The target is a putative pre-16S rRNA nuclease from unclassified Candidatus Margulisiibacteriota.

Target sequence: MNRLLGIDYGEKRIGVALSDPLQIIASPFKVVANDNKAISEIKEIIKEYDVSEIVVGRPINLKGAETASTIKAREFKEKLEQEISLPIAFWDERLSTKSANNALLEGNVSRGKRKQLVDKIAAVFILQSYMDCRKRK

Starting minibinder sequence: QNSAKYPLSEEELRALREGFSKFNLSEEERRVLAGIPSGPLEVYKRAHRIFARLLERALERGESDESINYAIAMQVFFARLVEELEELIRQ

A model of the two together, with the target as the first chain:
Amino acid sequence: MNRLLGIDYGEKRIGVALSDPLQIIASPFKVVANDNKAISEIKEIIKEYDVSEIVVGRPINLKGAETASTIKAREFKEKLEQEISLPIAFWDERLSTKSANNALLEGNVSRGKRKQLVDKIAAVFILQSYMDCRKRK
Amino acid sequence: QNSAKYPLSEEELRALREGFSKFNLSEEERRVLAGIPSGPLEVYKRAHRIFARLLERALERGESDESINYAIAMQVFFARLVEELEELIRQ
Repeated sequence: MNRLLGIDYGEKRIGVALSDPLQIIASPFKVVANDNKAISEIKEIIKEYDVSEIVVGRPINLKGAETASTIKAREFKEKLEQEISLPIAFWDERLSTKSANNALLEGNVSRGKRKQLVDKIAAVFILQSYMDCRKRK
Repeated sequence: QNSAKYPLSEEELRALREGFSKFNLSEEERRVLAGIPSGPLEVYKRAHRIFARLLERALERGESDESINYAIAMQVFFARLVEELEELIRQ
């Protein structure tokens, strides 16, 4: 089995998570600047870590509706598809974002640290939820 | 069998146990985690809080990126599992 790669697309920064080779646990990996080198950096990670599938978060609001962020994330996914032949899933973030915030409240993490941690773990939540849903079936 | 028994498969249990071994857990923390997979939902909520606290301490102490990343991974895993179990109970 090969690793999965999770992406939390942002206009300035792209969060990247990787799974273990057995695709059970997602971990934070890297934050990539969203510039003209972002896709080449992602391609290097894919090669180095034997990635077999990519998951891009679909940022919808809590009511399940698409937003401007959804359009930008979809455009990024389409750019990836032009350069990368691996399967790329588009996975709903609604619950992942709410779950990330709820998880940090349980940990009693300070308000300032919480903001930084949400940026780091959003890709992890996306990837973990994708893997959990797939395995359950 | 394609339908996994809830809450965890054998592969998931092995991954968790390997993950647990990466932390210097207290005796109480080990007792809570020993209630997985057979314990009630509250065991999983307590496991989530254990790793949330370990993450908080790792950040406060300036531990390595590796330690912080493992704590994040375990915290997120249990956060997701608690959500799944809560959804199953509602069904």

All structures, and the effects of all sequence changes, are computational predictions rather than measurements.

Round 1 applies A52->Y + I72->L + E83->Y + E87->M to the starting binder, the first incumbent. A52 grazes target E106 and G107, I72 rests against target P28 and K120, E83 hydrogen-bonds to target S99, and E87 has no stable contact. With these substitutions, predicted binding appears greatly diminished. No reliable pose emerges; the bulky tyrosines or the altered branching at 72 may disturb the fit.

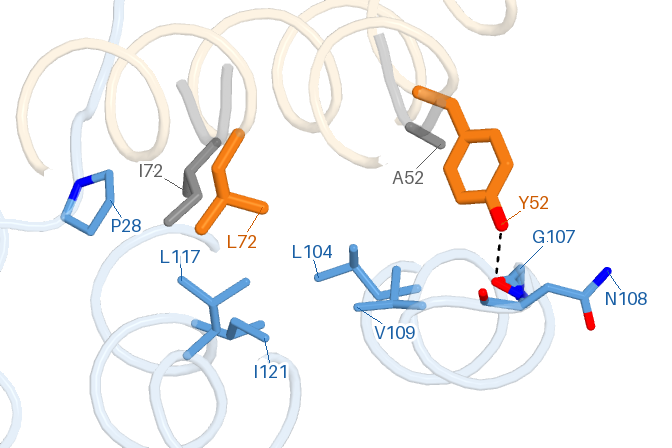
I72->L and A52->Y near target P28, G107 and I121, with old side chains gray, new ones orange and target residues blue. The close-ups each come from a single predicted structure, whose polar contacts are dashed; a bond that most other predictions lack is treated as absent in the text.

Round 2 tests E56->Q + A73->N + R80->M + E87->Q. E56 brushes the target's 107–109 stretch, A73 sits against target S27, and E87 is free. R80 lies along target F125, Q128 and S129 and forms a salt bridge with target D132. The variant's affinity is estimated to be far lower than the incumbent's. Its placement is uncertain, but asparagine may be too large for the space beside target S27.

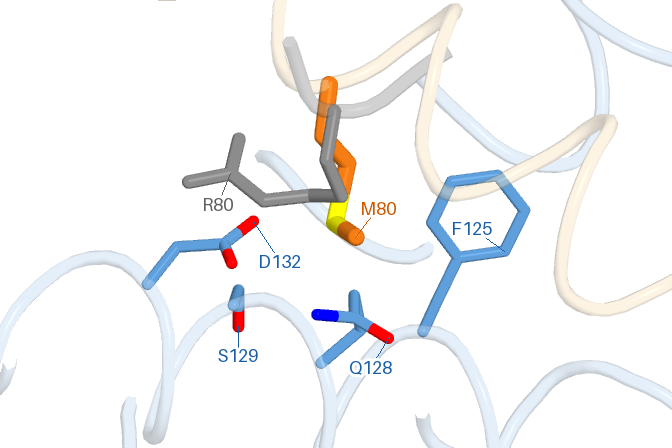
R80->M, overlaid on the earlier pose, with target F125, Q128, S129 and D132.

Round 3 introduces E11->Q + A15->R + N24->D + E84->M. On helix 1, E11 skims target I24 and A15 contacts target I24 and I25. Loop residue N24 has no partner, and E84, on helix 4, lies near the like-charged target D132. Here the prediction is that binding is up, and the variant becomes the incumbent. R15 additionally reaches target D20, M84 packs against target D132 and R136, Q11 grazes target L22 and I24, and D24 stays free. Relieving repulsion at 84 and placing a cation near target D20 could both help, though neither is isolated.

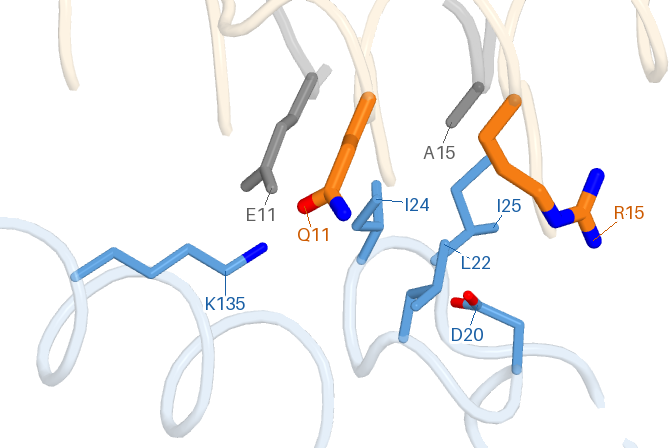
A15->R and E11->Q with target D20, L22, I24 and I25.

Round 4 makes N69->Y + A73->T + Q75->I + F77->L, all on helix 4. N69, A73 and F77 contact target P28, S27 and I25, respectively, and Q75 hydrogen-bonds to the backbone of target A103. Relative to the incumbent, the set makes the modelled interaction much weaker. No dependable complex results. Larger residues at 69 and 73 may crowd the target's strand, while leucine may cover target I25 less well.

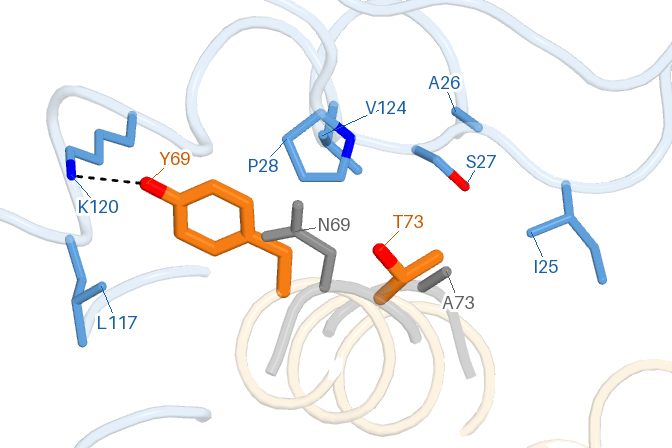
N69->Y and A73->T beside target A26, S27, P28 and K120.

Round 5 tries L55->K + M74->K + R80->K + E87->R. L55 lightly touches target L104, M74 contacts target I25, and R80 and E87 form salt bridges with target D132 and R136, respectively. In their presence, computed binding appears sharply diminished. The pose is unresolved. Plausibly, lysines suit the two nonpolar contacts poorly, and R87 repels the arginine that glutamate attracted.

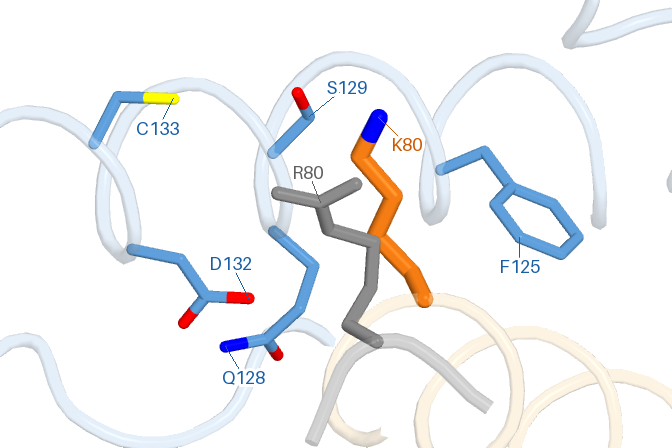
R80->K, overlaid on the earlier pose, near target F125, Q128 and D132.

Round 6 combines Q11->N + E12->D + A73->E + E87->D. Q11 grazes target L22 and I24, E12 contacts target I24 and pairs with target K135, A73 meets target S27, and E87 pairs with target R136. Affinity is estimated to fall far below the incumbent's. No convincing pose is found. The shorter aspartates may not reach their partners, and glutamate puts bulk and charge where only a methyl group sat.

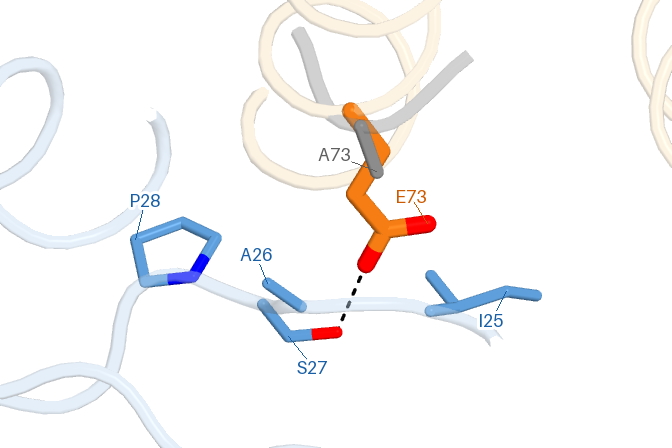
A73->E with target I25, A26, S27 and P28.

Round 7 examines R15->K + L55->Q + F77->W + M84->V. R15 spans target D20, I24 and I25, L55 brushes target L104, F77 rests on target I25, and M84 lies against target D132 and R136. The computed call is that binding is steeply down. The binder has no clear placement. Tryptophan may overfill the site at 77, and valine has less reach and lower helix propensity than methionine.

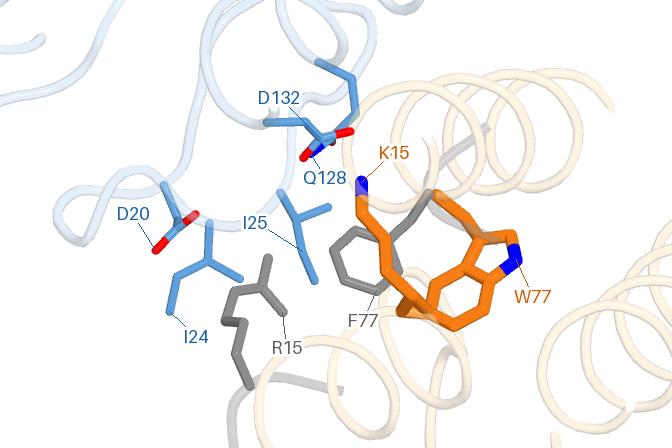
R15->K and F77->W, overlaid on the earlier pose, with target D20, I24, I25 and Q128.

Round 8 applies R15->F + L55->K + L59->A + R80->K. R15 covers the target's D20, I24 and I25 patch, L55 and L59 on helix 3 meet target L104 and L117, and R80 pairs with target D132. Against the incumbent, the predicted interaction is much weaker. No trustworthy pose remains. Stripping hydrophobic surface from helix 3 is one possible cause, inseparable here from the two arginine replacements.

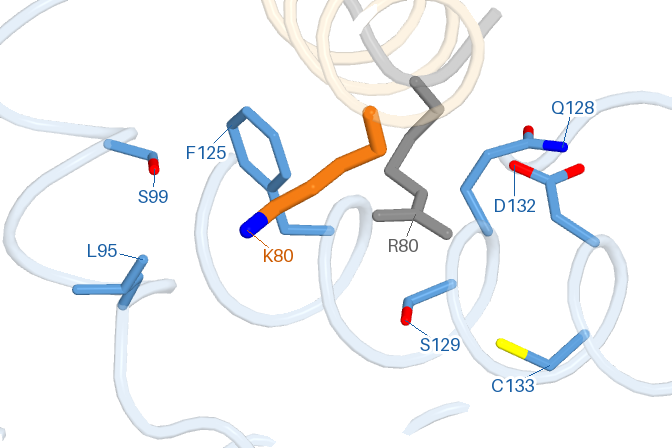
R80->K, overlaid on the earlier pose, among target S99, F125, Q128 and D132.

Round 9 tests Q11->E + R15->K + N69->F + E87->D. Q11 skims target L22 and I24, R15 contacts target D20, I24 and I25, N69 touches target P28, and E87 pairs with target R136. With this set, modelled binding appears greatly diminished. E11 keeps its light contacts and F69 adds target K120, but K15 loses target I24 and D87 loses the salt bridge. Binder M74 and A79 also lift away from target I25 and F125, suggesting that helix 4 seats less well.

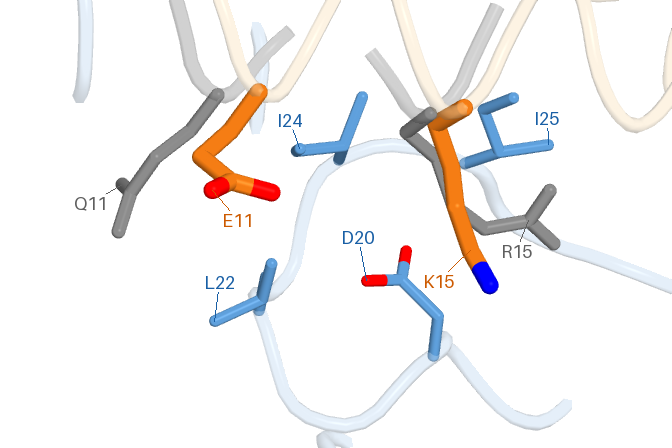
R15->K and Q11->E with target D20, L22, I24 and I25.

Round 10 introduces M74->D + Q75->R + F77->V + R80->Q. M74 and F77 share target I25, Q75 bonds to the backbone of target A103, and R80 runs along target F125, Q128 and S129 to D132. The variant's estimated affinity is far lower than the incumbent's. Its pose is indeterminate. An acid at 74 and a small residue at 77 probably leave target I25 without adequate hydrophobic cover.

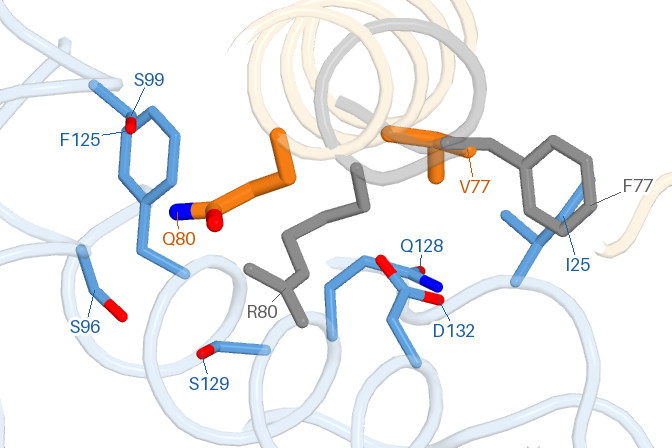
R80->Q and F77->V near target I25, F125, Q128 and D132.

Round 11 makes I72->L + F77->L + R80->G + E87->D. I72 lies against target P28 and I121, F77 against target I25, and R80 and E87 pair with target D132 and R136. The prediction here is that binding is sharply down. No reliable complex forms in the model. Glycine removes all side-chain packing at 80 and may loosen the helix, while both leucines reshape nonpolar contacts.

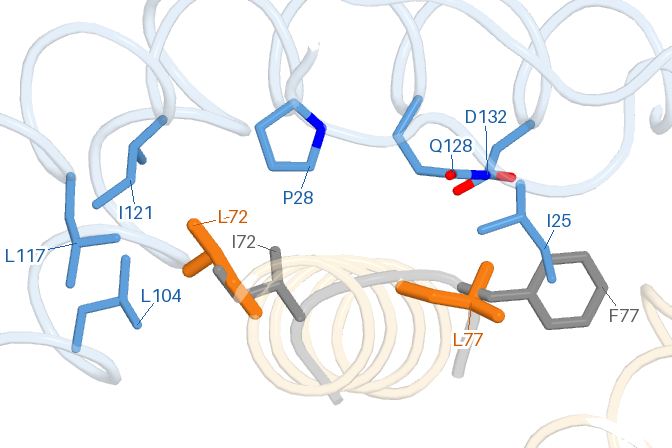
I72->L and F77->L with target I25, P28, I121 and Q128.

Round 12 tries R15->Y + L59->F + I68->V + R80->V. R15 contacts target D20, I24 and I25, L59 contacts target L117, I68 has no stable partner, and R80 packs along target F125, Q128 and S129 while pairing with D132. The modelled interaction is neither clearly stronger nor weaker, so the incumbent stands. Y15 adds target L22, F59 adds target K113 and Q116, and V68 remains free. V80 touches target F125, Q128 and D132 without a salt bridge, and binder I72 gains target K120 and V124. The salt bridge is therefore dispensable in this combination, perhaps offset by broader packing.

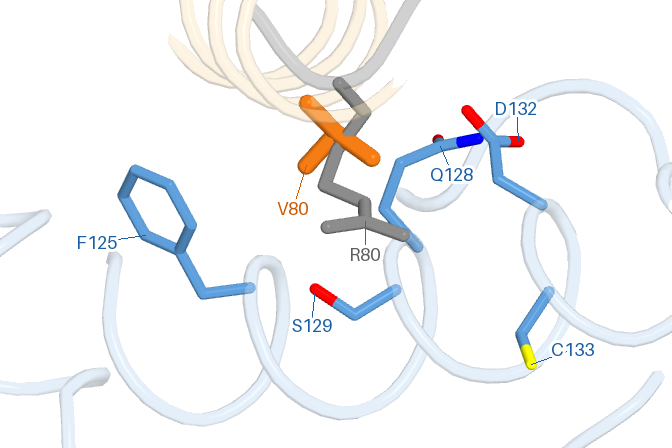
R80->V with target F125, Q128, S129 and D132.

Round 13 combines I72->Y + V76->I + M84->K + E87->Y. I72 contacts target P28 and I121, V76 nestles among target V124, F125 and Q128, M84 meets target D132 and R136, and E87 pairs with that arginine. In their presence, predicted binding appears severely diminished. The pose cannot be established. Enlarging both 72 and 76 may overfill the center of the interface, and the changes at 84 and 87 make the surface facing target R136 more positive.

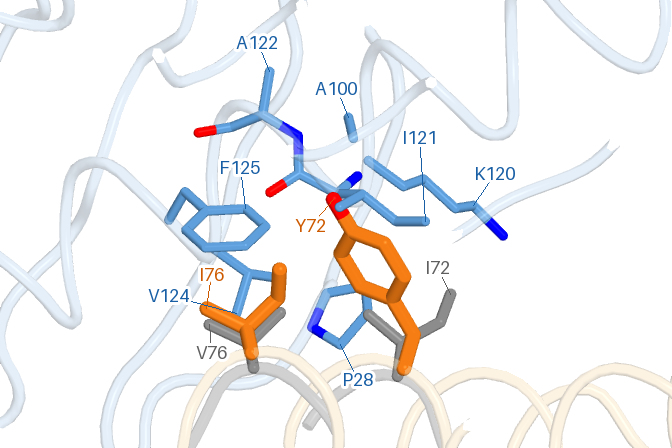
I72->Y and V76->I, overlaid on the earlier pose, with target P28, I121, V124 and F125.

Round 14 examines R15->H + L55->K + I72->V + R80->Q. R15 covers the patch around target I24, L55 grazes target L104, I72 touches target P28 and I121, and R80 pairs with target D132. Affinity is estimated to be much lower than the incumbent's. No credible pose emerges. Valine may underfill the site at 72, although lysine at 55 also recurs from earlier low-ranking variants.

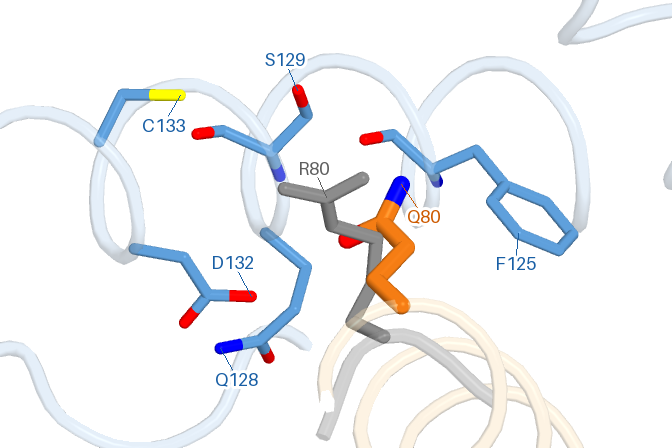
R80->Q, overlaid on the earlier pose, near target F125, Q128, S129 and D132.

Round 15 applies Q11->E + R15->G + L16->I + I72->T. Q11, R15 and L16 together face target D20, L22, I24 and I25, and I72 contacts target P28 and I121. The computed call is that binding is far down. Placement is again uncertain. Glycine probably costs helix 1 both packing and stability, while threonine brings a hydroxyl into a nonpolar site.

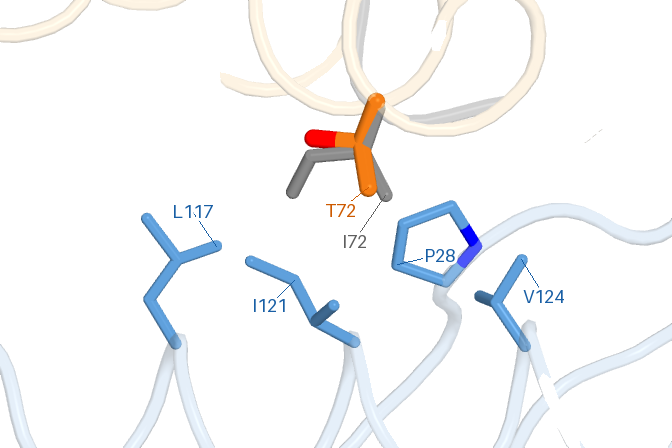
I72->T with target P28, L117, I121 and V124.

Round 16 tests L55->M + I72->T + Q75->K + R80->H. L55 brushes target L104, I72 rests on target P28 and I121, Q75 bonds to the backbone of target A103, and R80 pairs with target D132. Relative to the incumbent, the expected interaction is much weaker. No dependable pose is obtained. Every variant replacing I72 has fared badly, which suggests a shape requirement, though the position never changes alone.

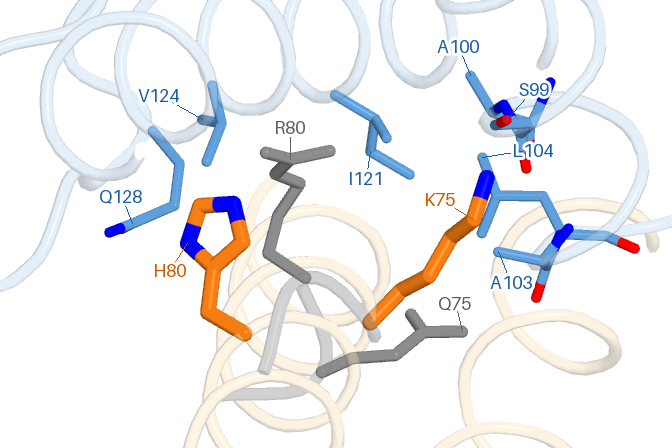
R80->H and Q75->K, overlaid on the earlier pose, with target S99, A103, V124 and Q128.

Round 17 introduces A52->V + L59->V + A79->L + E83->Q. L59 contacts target L117 and A79 contacts target F125, while A52 and E83 have no stable partners in the incumbent. With these substitutions, predicted binding appears enhanced, and the variant becomes the incumbent. V59 meets target K113 as well as L117, L79 and Q83 both pack against target F125, and V52 stays free. Binder I72 gains target V124, while Q75 gives up its backbone hydrogen bond. Fuller enclosure of the target's aromatic ring is a plausible explanation, but the substitutions are not tested separately.

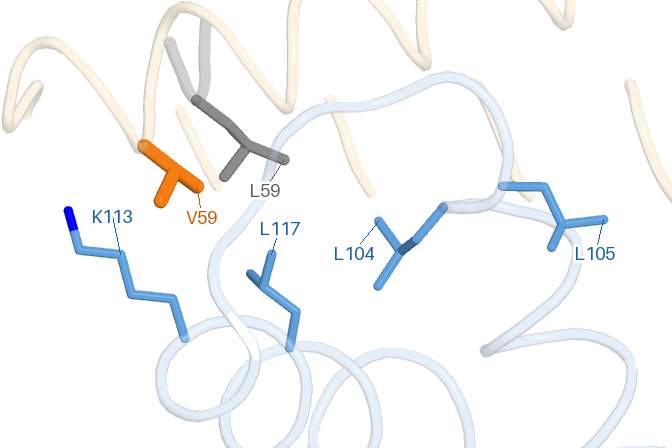
L59->V with target L104, L105, K113 and L117.

Round 18 makes R14->A + E56->N + Q75->A + M84->L. R14 has no partner, E56 grazes target L104 and N108, Q75 skims target I121, and M84 contacts target D132. The variant's affinity is estimated to be close to that of the incumbent, which is retained. N56 hydrogen-bonds to the backbone of target L104 and E106 and packs against L105 and E106, L84 adds target R136, and A14 and A75 make no stable contact. Binder N69 gains a hydrogen bond to target K120, and E87 regains its salt bridge with target R136. The contacts do not explain why these additions bring no clear benefit.

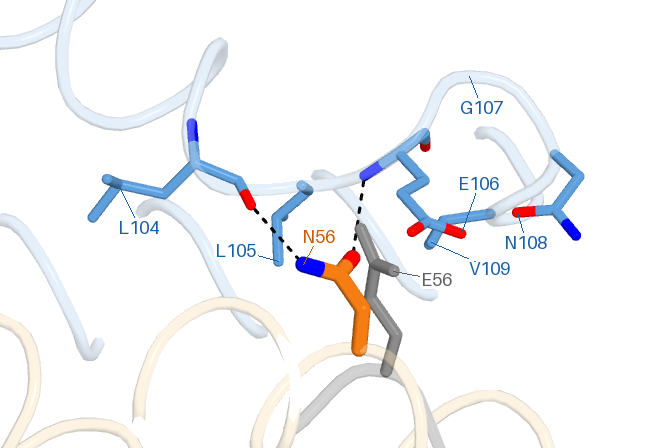
E56->N beside target L104, L105, E106 and N108.

The best design overall is the round 17 variant, carrying E11->Q + A15->R + N24->D + E84->M from round 3 and A52->V + L59->V + A79->L + E83->Q. It has a confidently modelled interface and is predicted to bind better than the starting design.

Final sequence: QNSAKYPLSEQELRRLREGFSKFDLSEEERRVLAGIPSGPLEVYKRAHRIFVRLLERAVERGESDESINYAIAMQVFFLRLVQMLEELIRQ

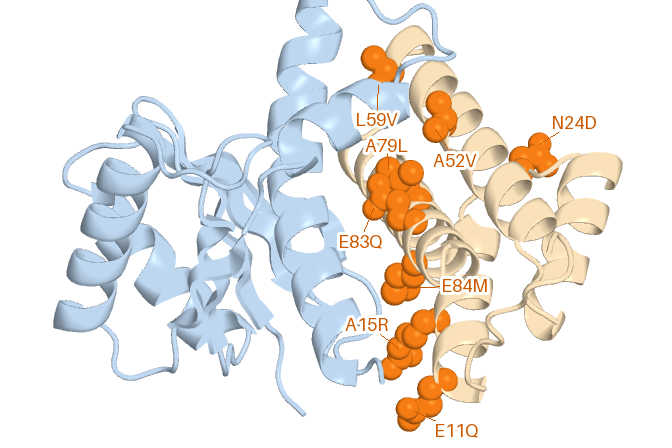
The final complex, with the target pale blue, the binder pale orange and side chains that differ from the start as orange spheres.

The predictions favor a binder whose helix 4 presents a closely fitted, mostly nonpolar face, although grouped substitutions leave each position's role an inference. They favor isoleucine at 72 against target P28, K120, I121 and V124, alanine at 73 against target S27, and valine at 76 among target V124, F125 and Q128. Methionine at 74 and phenylalanine at 77 cover target I25, while leucine at 79 and glutamine at 83 flank target F125. Arginine at 80 supplies packing and a salt bridge to target D132, though valine is tolerated in one combination.

At the edges, the favored binder has glutamate at 12 and 87 for target K135 and R136, and an uncharged methionine or leucine at 84 beside target D132. Position 15 takes arginine, or in one combination tyrosine, across target D20 and I24. Helix 3 keeps leucine at 55 and a hydrophobic residue larger than alanine at 59, against target L117.

The predictions argue against enlarging 69 or 73, reshaping 72, 76 or 77, putting charge at 55 or 74, shortening the salt-bridging glutamates, and placing glycine in the contact helices.